Designing an antibody against a HicB family antitoxin

A phenylalanine stands out on one helix of this target, a large aromatic side chain among acidic neighbors. The target is an antitoxin of the type II HicB family from Alphaproteobacteria, and the binder is an antibody Fv. All structures and binding effects here come from computation, not measurement.

Target: MKRYRGFVPDIWWEEDDAAFHGRVSNVSDMIHFSAGSMTELQNAFEDSVDDYLEFCAEKGIEPKKPYSGRLALRLDPEVHAMADEAAKRTGRSLNQWIMDTVSEAASAENDRRRIRIRNR

Starting design: VH: QVQLVQSGAEMKKPGSSVKVSCKASGGKKNTSRVDWVRQAPGQGLEWMGGIIPHLGVTKYAEKFQGRLTITADRATNTAYMELSSLRFEDTAIYYCARTEYRPMYPGGMHYWGQGTLVTVSS VL: DIVMTQSPLSLPVTPGEPASISCRSNQSLYDSRFGYLLNWYLQRPGQSPQVLIYFASKRYPGVPDRFSGSGSGTDFTLKISRVEAEDVGVYYCMQSLNRRYTFGPGTKVDIK

The two are predicted to dock like this:
């Protein structure tokens, strides 16, 4: 399926409804949609995004911004150099190395939070 | 904004049927789930069933299976419930409820109709 | 068949004081795509129900900050940090797992 206004769909088949369902995966608010066919599902997705934005405007709520995956990063010069060297040693671009490292750190943090919740 | 207007109160005899309408103004046609909830005098809320109009999918609480039919008219943005073989214990206020928009599925029930009193008596 | 219970069933309150309502289900309300499918509604005297909380902890827009929802698994709580006179009514929890909904029995909140 195609992105719409920066929102990314994640879809599945729902047995109980015999229909396709989906949610937007790159915002924290729940945006859900459904349709009987893939062609209709794209339209349902776009409509649900428009409905979400209209709802936010109507209620005076700032809509959640979809994560683009792009950010500007300012590093200490020494950190920048060390990251670049580490990337080169492992045959990765600096961007790839940073993405892998941040992903690993974020996953580890989520695991610590889950363990803390489970042990409470 | 979505507003739900239900049909008027009904006086029914045991064994008969009742059909209650729920017309929505505003919101997306045929994309919002509509649920029916009843409340007997002095009692709590009881979910009866619901419909997703654009999928034509219905679900019914087990106790109403066989007696309850929920339908929707997509052209008029109106949902209906029909409860057959009425009994005295079916005396209740019947509410329709609709989600604000699809992103709050499932179980939003953000807009509620005014309720329709159905009285079953001899 | 998901069974919902609430405690207390009747809750007399003094304005300005906190209130807490418990809701329990006989099975987990977790859905991997949606989270905890537990909702809270308020029905004021003579009115239709209105939504307060969805997904266990998210306030519906326009609901005052004094209302908060929490919980996980089978145990959920609605808290009112400082009860106001307009908070009188019956509070219902509702599970929305698998599109077959069940309300709790309700908790009547009233002024002492």
């Amino acid at each position: 399926m195609k992105r719409y206004r920066g929102f990314v769909p994640d879809i599945w088949w729902e047995e109980d409804d015999a229909a396709f369902h989906g949610r937007v995966s790159n915002v924290s608010d729940m945006i859900h949609f459904s349709a009987g066919s893939m062609t209709e599902l794209q339209n349902a997705f776009e409509d649900s995004v428009d409905d979400y934005l209209e709802f936010c405007a109507e209620k005076g709520i700032e809509p959640k911004k979809p994560y683009s995956g792009r950010l500007a990063l300012r590093l200490d010069p020494e950190v920048h150099a060390m990251a670049d060297e580490a990337a080169k040693r492992t045959g990765r671009s600096l961007n790839q190395w940073i993405m892998d490292t941040v992903s690993e750190a974020a996953s580890a943090e989520n695991d610590r939070r889950r363990i803390r919740i489970r042990n409470r | 904004q979505v507003q739900l207007v239900q049909s008027g109160a009904e006086m029914k005899k045991p064994g008969s049927s009742v059909k209650v309408s729920c017309k929505a103004s505003g919101g997306k046609k045929n994309t919002s789930r509509v649920d029916w909830v009843r409340q007997a005098p002095g009692q709590g809320l009881e979910w009866m069933g619901g419909i997703i109009p654009h999928l034509g999918v219905t679900k019914y609480a087990e106790k109403f299976q066989g007696r309850l039919t929920i339908t929707a008219d997509r052209a008029t943005n109106t949902a209906y419930m029909e409860l057959s073989s009425l009994r005295f214990e079916d005396t209740a206020i019947y509410y329709c409820a609709r989600t604000e928009y699809r992103p709050m599925y499932p179980g939003g029930m953000h807009y509620w109709g005014q309720g329709t009193l159905v009285t079953v008596s001899s | 068949d998901i069974v919902m219970t609430q405690s207390p069933l009747s809750l007399p309150v003094t304005p300005g004081e906190p209130a807490s309502i418990s809701c329990r289900s006989n099975q987990s309300l977790y859905d991997s795509r949606f989270g905890y499918l537990l909702n809270w509604y308020l029905q004021r005297p003579g009115q239709s129900p209105q939504v307060l909380i969805y997904f266990a902890s998210k306030r519906y827009p326009g609901v005052p900050d004094r209302f908060s929802g929490s919980g996980s698994g089978t145990d959920f709580t609605l808290k009112i940090s400082r009860v106001e006179a307009e908070d009188v009514g019956v509070y219902y929890c509702m599970q929305s797992l698998n599109r077959r909904y069940t309300f709790g029995p309700g908790t009547k909140v009233d002024i002492k």

Antibody residues carry H: for the heavy chain or L: for the light, numbered sequentially along each, and target residues have no prefix. That phenylalanine is Phe55. At the start, CDR-H3 lies against it and the nearby Ile31 and His32, CDR-H2 meets the strands at Ala19, Ser34 and Ala35, and the light chain covers Trp12 and Met30. Each round edits the baseline, the best design so far.

1. Changing H:leucine 55 to isoleucine, in CDR-H2, leaves predicted binding about the same. Leucine rests against Ala19 and Ala35, while isoleucine meets Ser34 and Ala35. Elsewhere, H:Lys59 forms a salt bridge with Asp16 and L:Tyr30 reaches Arg114. Either greasy side chain seems able to cover these small residues. The baseline keeps leucine.

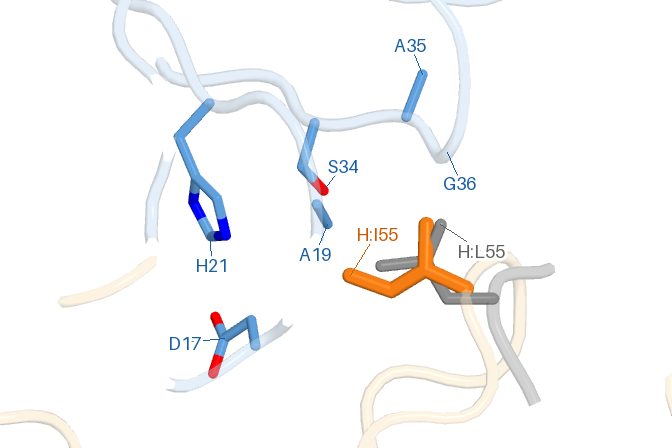
H:leucine 55 to isoleucine near Ala19, Ser34 and Ala35, with the old side chain gray, the new one orange and target residues blue. Each close-up shows one of several predicted models, with close polar atoms joined by dashes; the discussion ignores those that don't recur across predictions.

2. H:proline 103 to aspartate, in CDR-H3, ranks about level with the baseline. Proline touches Ile31, but aspartate only grazes Met30, and the antibody repositions. The H:Lys59 bridge to Asp16 appears again. A carboxylate offers these nonpolar residues little, so the tie suggests proline contributes little too. The edit is dropped.

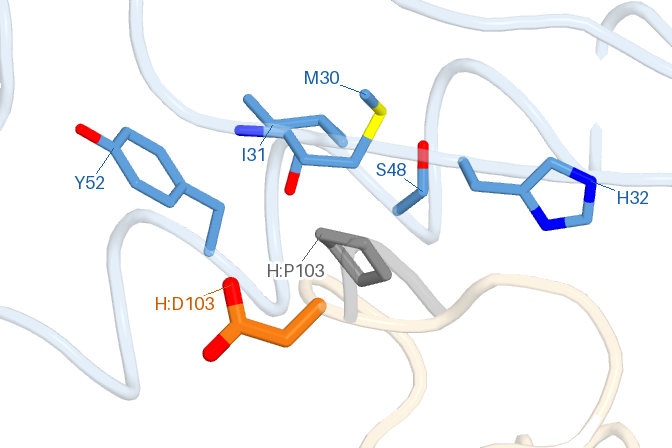
H:proline 103 to aspartate, with Met30, Ile31 and His32.

3. This round pairs H:tyrosine 101 to methionine with H:tyrosine 105 to phenylalanine, and predicted binding hardly moves. H:Tyr101 lies against Asp51, Tyr52 and Phe55, whereas methionine just brushes His32. H:Tyr105 meets His21 and His32, whereas phenylalanine finds no lasting partner. The contacts do not explain why these CDR-H3 losses cost so little. Both tyrosines stay.

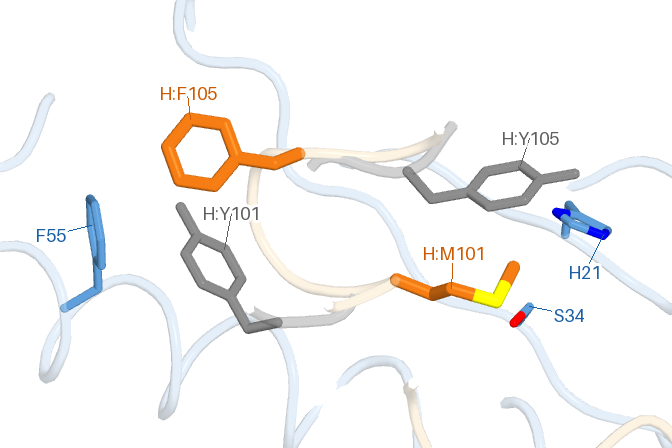
H:tyrosine 101 to methionine and H:tyrosine 105 to phenylalanine, with His21, Ser34 and Phe55, and the old binder overlaid on the new pose.

4. H:leucine 55 to glycine is predicted to weaken binding. The cover over Ala19 and Ala35 goes, and glycine only skims Gly36 and Glu40. As the antibody shifts, H:His54 trades its hydrogen bonds to Ser34 for a backbone bond to Gly36 and contact with Ala35. H:Ile52 reaches Ser34, but H:Val57 leaves Asp17. A bulky nonpolar side chain probably helps seat this loop, and leucine remains.

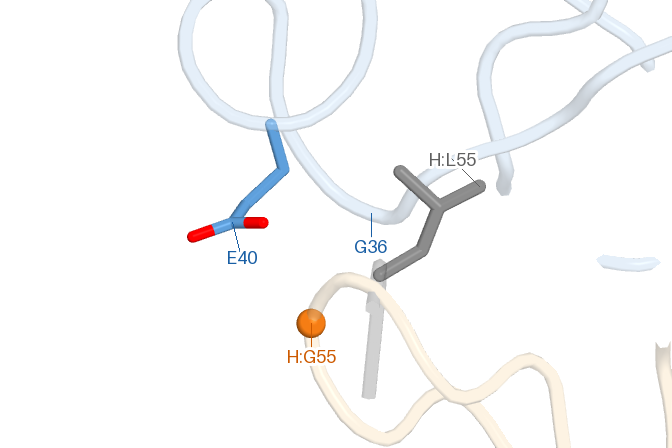
H:leucine 55 to glycine, with Gly36 and Glu40, and the old binder overlaid on the new pose.

5. With H:histidine 54 to tyrosine, no real change in binding is expected. This CDR-H2 histidine hydrogen bonds to both the side chain and backbone of Ser34. Tyrosine gives up those bonds and leans on Ala35, so ring contact may compensate for the lost polar pairing. Histidine is retained.

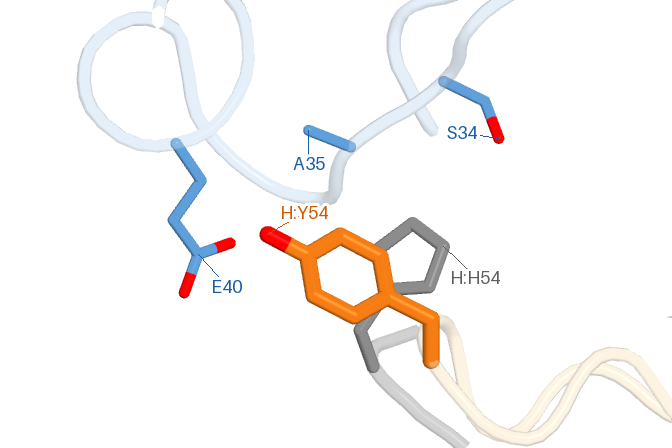
H:histidine 54 to tyrosine beside Ser34, Ala35 and Glu40.

6. H:glutamate 100 to phenylalanine, in CDR-H3, yields neither a predicted gain nor a loss. Glutamate touches Phe55, but the new ring makes no consistent contact with the target, though H:Lys59 again pairs with Asp16. Being near an aromatic residue does not guarantee that two rings will meet. The baseline stands.

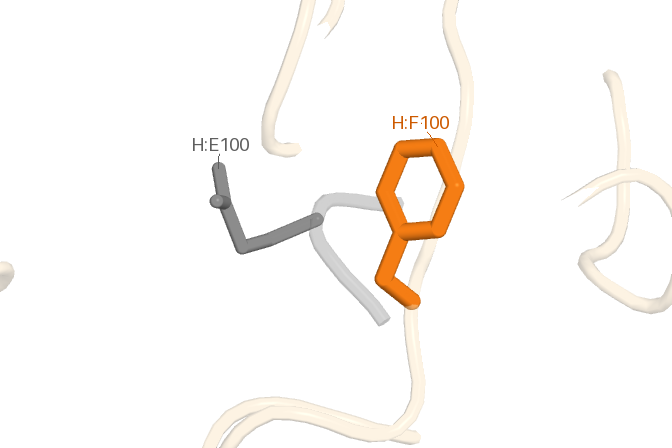
H:glutamate 100 to phenylalanine, with the old binder overlaid on the new pose and no target residue close enough to draw.

7. The design with H:arginine 102 to lysine ranks about the same. This CDR-H3 arginine sits at the fringe of His32, Ser48 and Asp51, while lysine lies along Ile31, Asp51, Tyr52 and Phe55. H:Tyr101 also reaches Ser48, and H:Lys59 bridges to Asp16. Placing a charge among largely nonpolar side chains may cancel the benefit of closer contact. Lysine is not adopted.

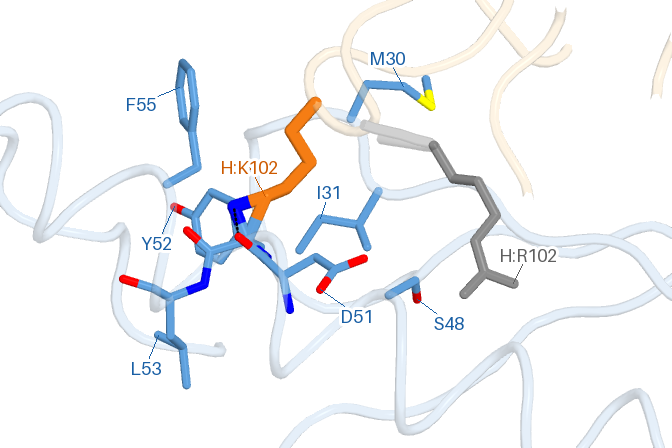
H:arginine 102 to lysine, with Ile31, Asp51, Tyr52 and Phe55.

8. Two CDR-L2 edits, L:tyrosine 60 to valine and L:proline 61 to glycine, together bring a predicted loss. Tyrosine brushes Phe55 and proline nestles against Phe55, Lys59 and Ile61, but neither replacement holds on to the target. The antibody moves, bringing H:Met104 to His32 and H:Lys59 to Asp16. Uncovering the end of the helix is a plausible cause, though neither edit can be blamed alone. Both are discarded.

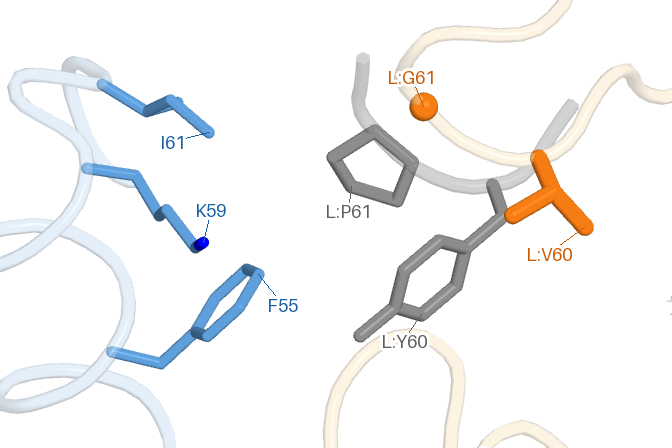
L:tyrosine 60 to valine and L:proline 61 to glycine, with Phe55, Lys59 and Ile61.

9. L:proline 61 to leucine is predicted to bind about as well as the baseline. Leucine loses Phe55 but keeps Lys59 and Ile61, and the H:Lys59 bridge to Asp16 returns. Nonpolar contact here seems to serve without proline's rigid ring. With no advantage to the edit, proline stays.

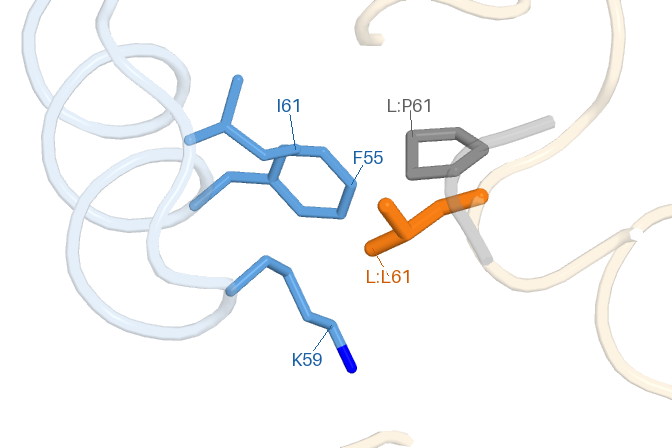
L:proline 61 to leucine beside Phe55, Lys59 and Ile61.

10. H:valine 57 to proline, in CDR-H2, is expected to give a weaker binder. Valine sits against Asp17, which proline scarcely reaches. Proline also restricts the backbone and removes an amide hydrogen, which may disturb the loop. The baseline keeps valine.

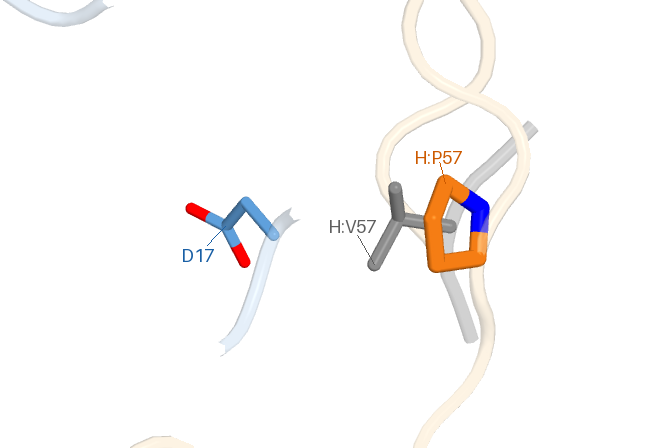
H:valine 57 to proline near Asp17, with the old binder overlaid on the new pose.

11. Combining H:arginine 102 to phenylalanine with L:arginine 33 to isoleucine is predicted to strengthen binding. Where H:Arg102 made only glancing contacts, the ring settles among Asp29, Met30, Ile31, Tyr52 and Phe55. In CDR-L1, isoleucine keeps the contact with Trp12 but loses a backbone hydrogen bond to Arg23. The antibody shifts, leaving H:Glu100 near the like-charged Asp51. An uncharged ring plausibly suits this hydrophobic patch better than arginine or lysine, but the two edits cannot be credited separately. Both enter the baseline.

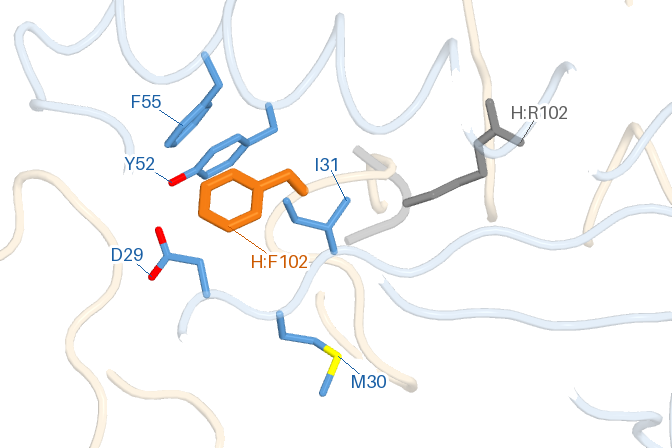
H:arginine 102 to phenylalanine, with Asp29, Met30, Ile31, Tyr52 and Phe55, and the old binder overlaid on the new pose.

12. H:proline 103 to phenylalanine ranks better. In this baseline proline only grazes Met30 and Phe55, whereas the new ring presses against Met30. Next door, H:Phe102 leaves Asp29 and Met30, reaches Ser48 and forms a backbone hydrogen bond with His32, while H:Glu100 regains Phe55. Methionine is a good partner for aromatic rings, and the freer backbone may help too, though aspartate brought no predicted gain on the earlier baseline. The edit is carried forward.

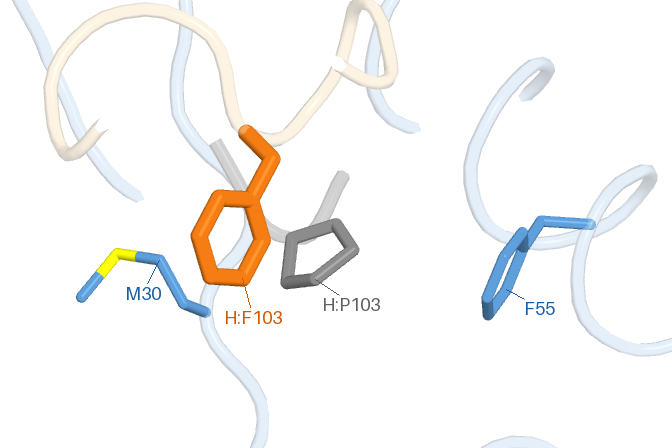
H:proline 103 to phenylalanine, with Met30 and Phe55.

13. With H:leucine 55 to lysine, the antibody is predicted to bind far more weakly. Leucine covers Ala19, Ser34 and Ala35, but lysine hovers at the edge of Asp17 and Ala18 without a salt bridge. The antibody is displaced: H:Ile52 meets Asp17 and H:Met104 meets Phe33, while H:His54 loses its bond to the Ser34 backbone and H:Glu100 leaves Phe55. As with glycine, the loop seems to miss its nonpolar anchor. Leucine stays.

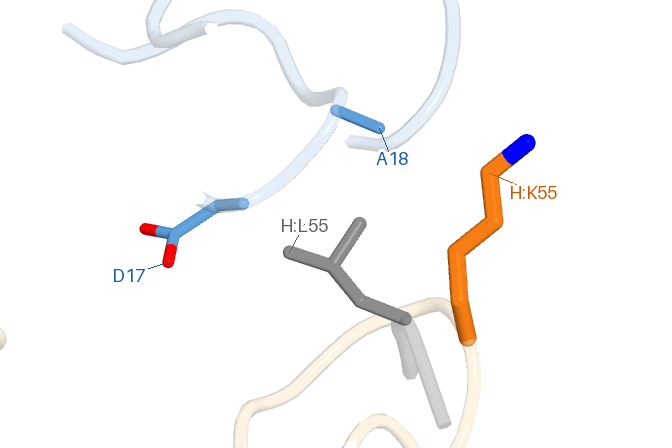
H:leucine 55 to lysine, with Asp17 and Ala18, and the old binder overlaid on the new pose.

14. H:lysine 28 to arginine, in CDR-H1, delivers a predicted gain. Lysine forms a salt bridge with Glu54. Arginine instead lies along Asp51, Glu54, Phe55 and Glu58, bridging to Asp51 and Glu58. Its longer reach and broad guanidinium group probably let it span acids set apart along the helix. The edit joins the baseline.

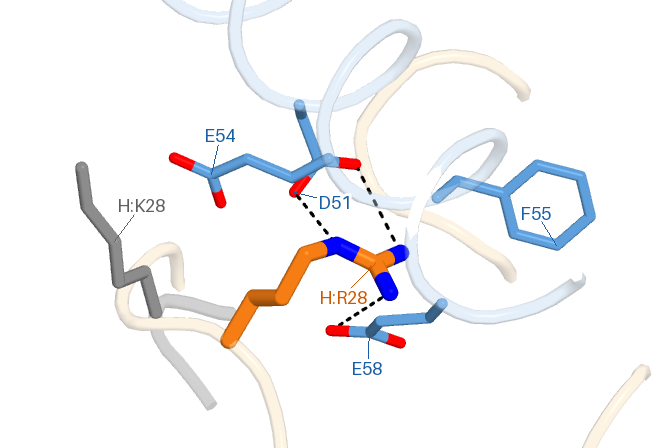
H:lysine 28 to arginine, with Asp51, Glu54, Phe55 and Glu58.

The best design carries H:Arg28, H:Phe102, H:Phe103 and L:Ile33. It is expected to be a much stronger binder than the start, although confidence in its modelled interface is only moderate.

Final design: VH: QVQLVQSGAEMKKPGSSVKVSCKASGGRKNTSRVDWVRQAPGQGLEWMGGIIPHLGVTKYAEKFQGRLTITADRATNTAYMELSSLRFEDTAIYYCARTEYFFMYPGGMHYWGQGTLVTVSS VL: DIVMTQSPLSLPVTPGEPASISCRSNQSLYDSIFGYLLNWYLQRPGQSPQVLIYFASKRYPGVPDRFSGSGSGTDFTLKISRVEAEDVGVYYCMQSLNRRYTFGPGTKVDIK

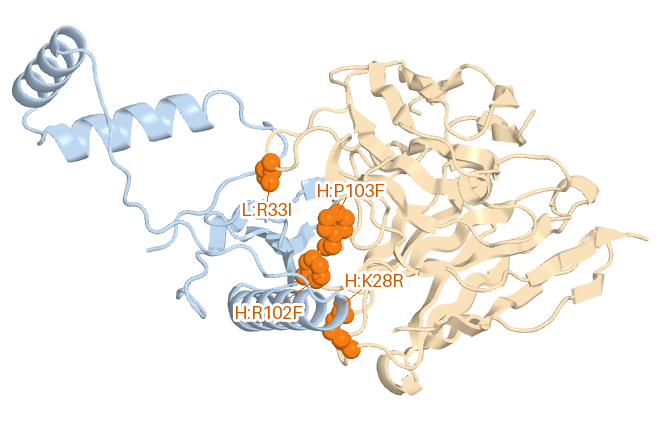
The final complex, with the target pale blue, the binder pale orange and side chains that differ from the start as orange spheres.

The predictions favor aromatic side chains at the center of this site: H:Phe102 against Ile31, Tyr52 and Phe55, and H:Phe103 on Met30. Arginine at H:28 suits the acidic helix alongside. Leucine or isoleucine at H:55 covers the strand around Ala35, and valine at H:57 meets Asp17. On the light chain, they favor keeping L:Tyr60 and a nonpolar L:61 at the helix end, while L:Ile33 sits by Trp12, its own contribution untested. They argue against glycine or lysine at H:55, proline at H:57, and shrinking L:60 and L:61 together.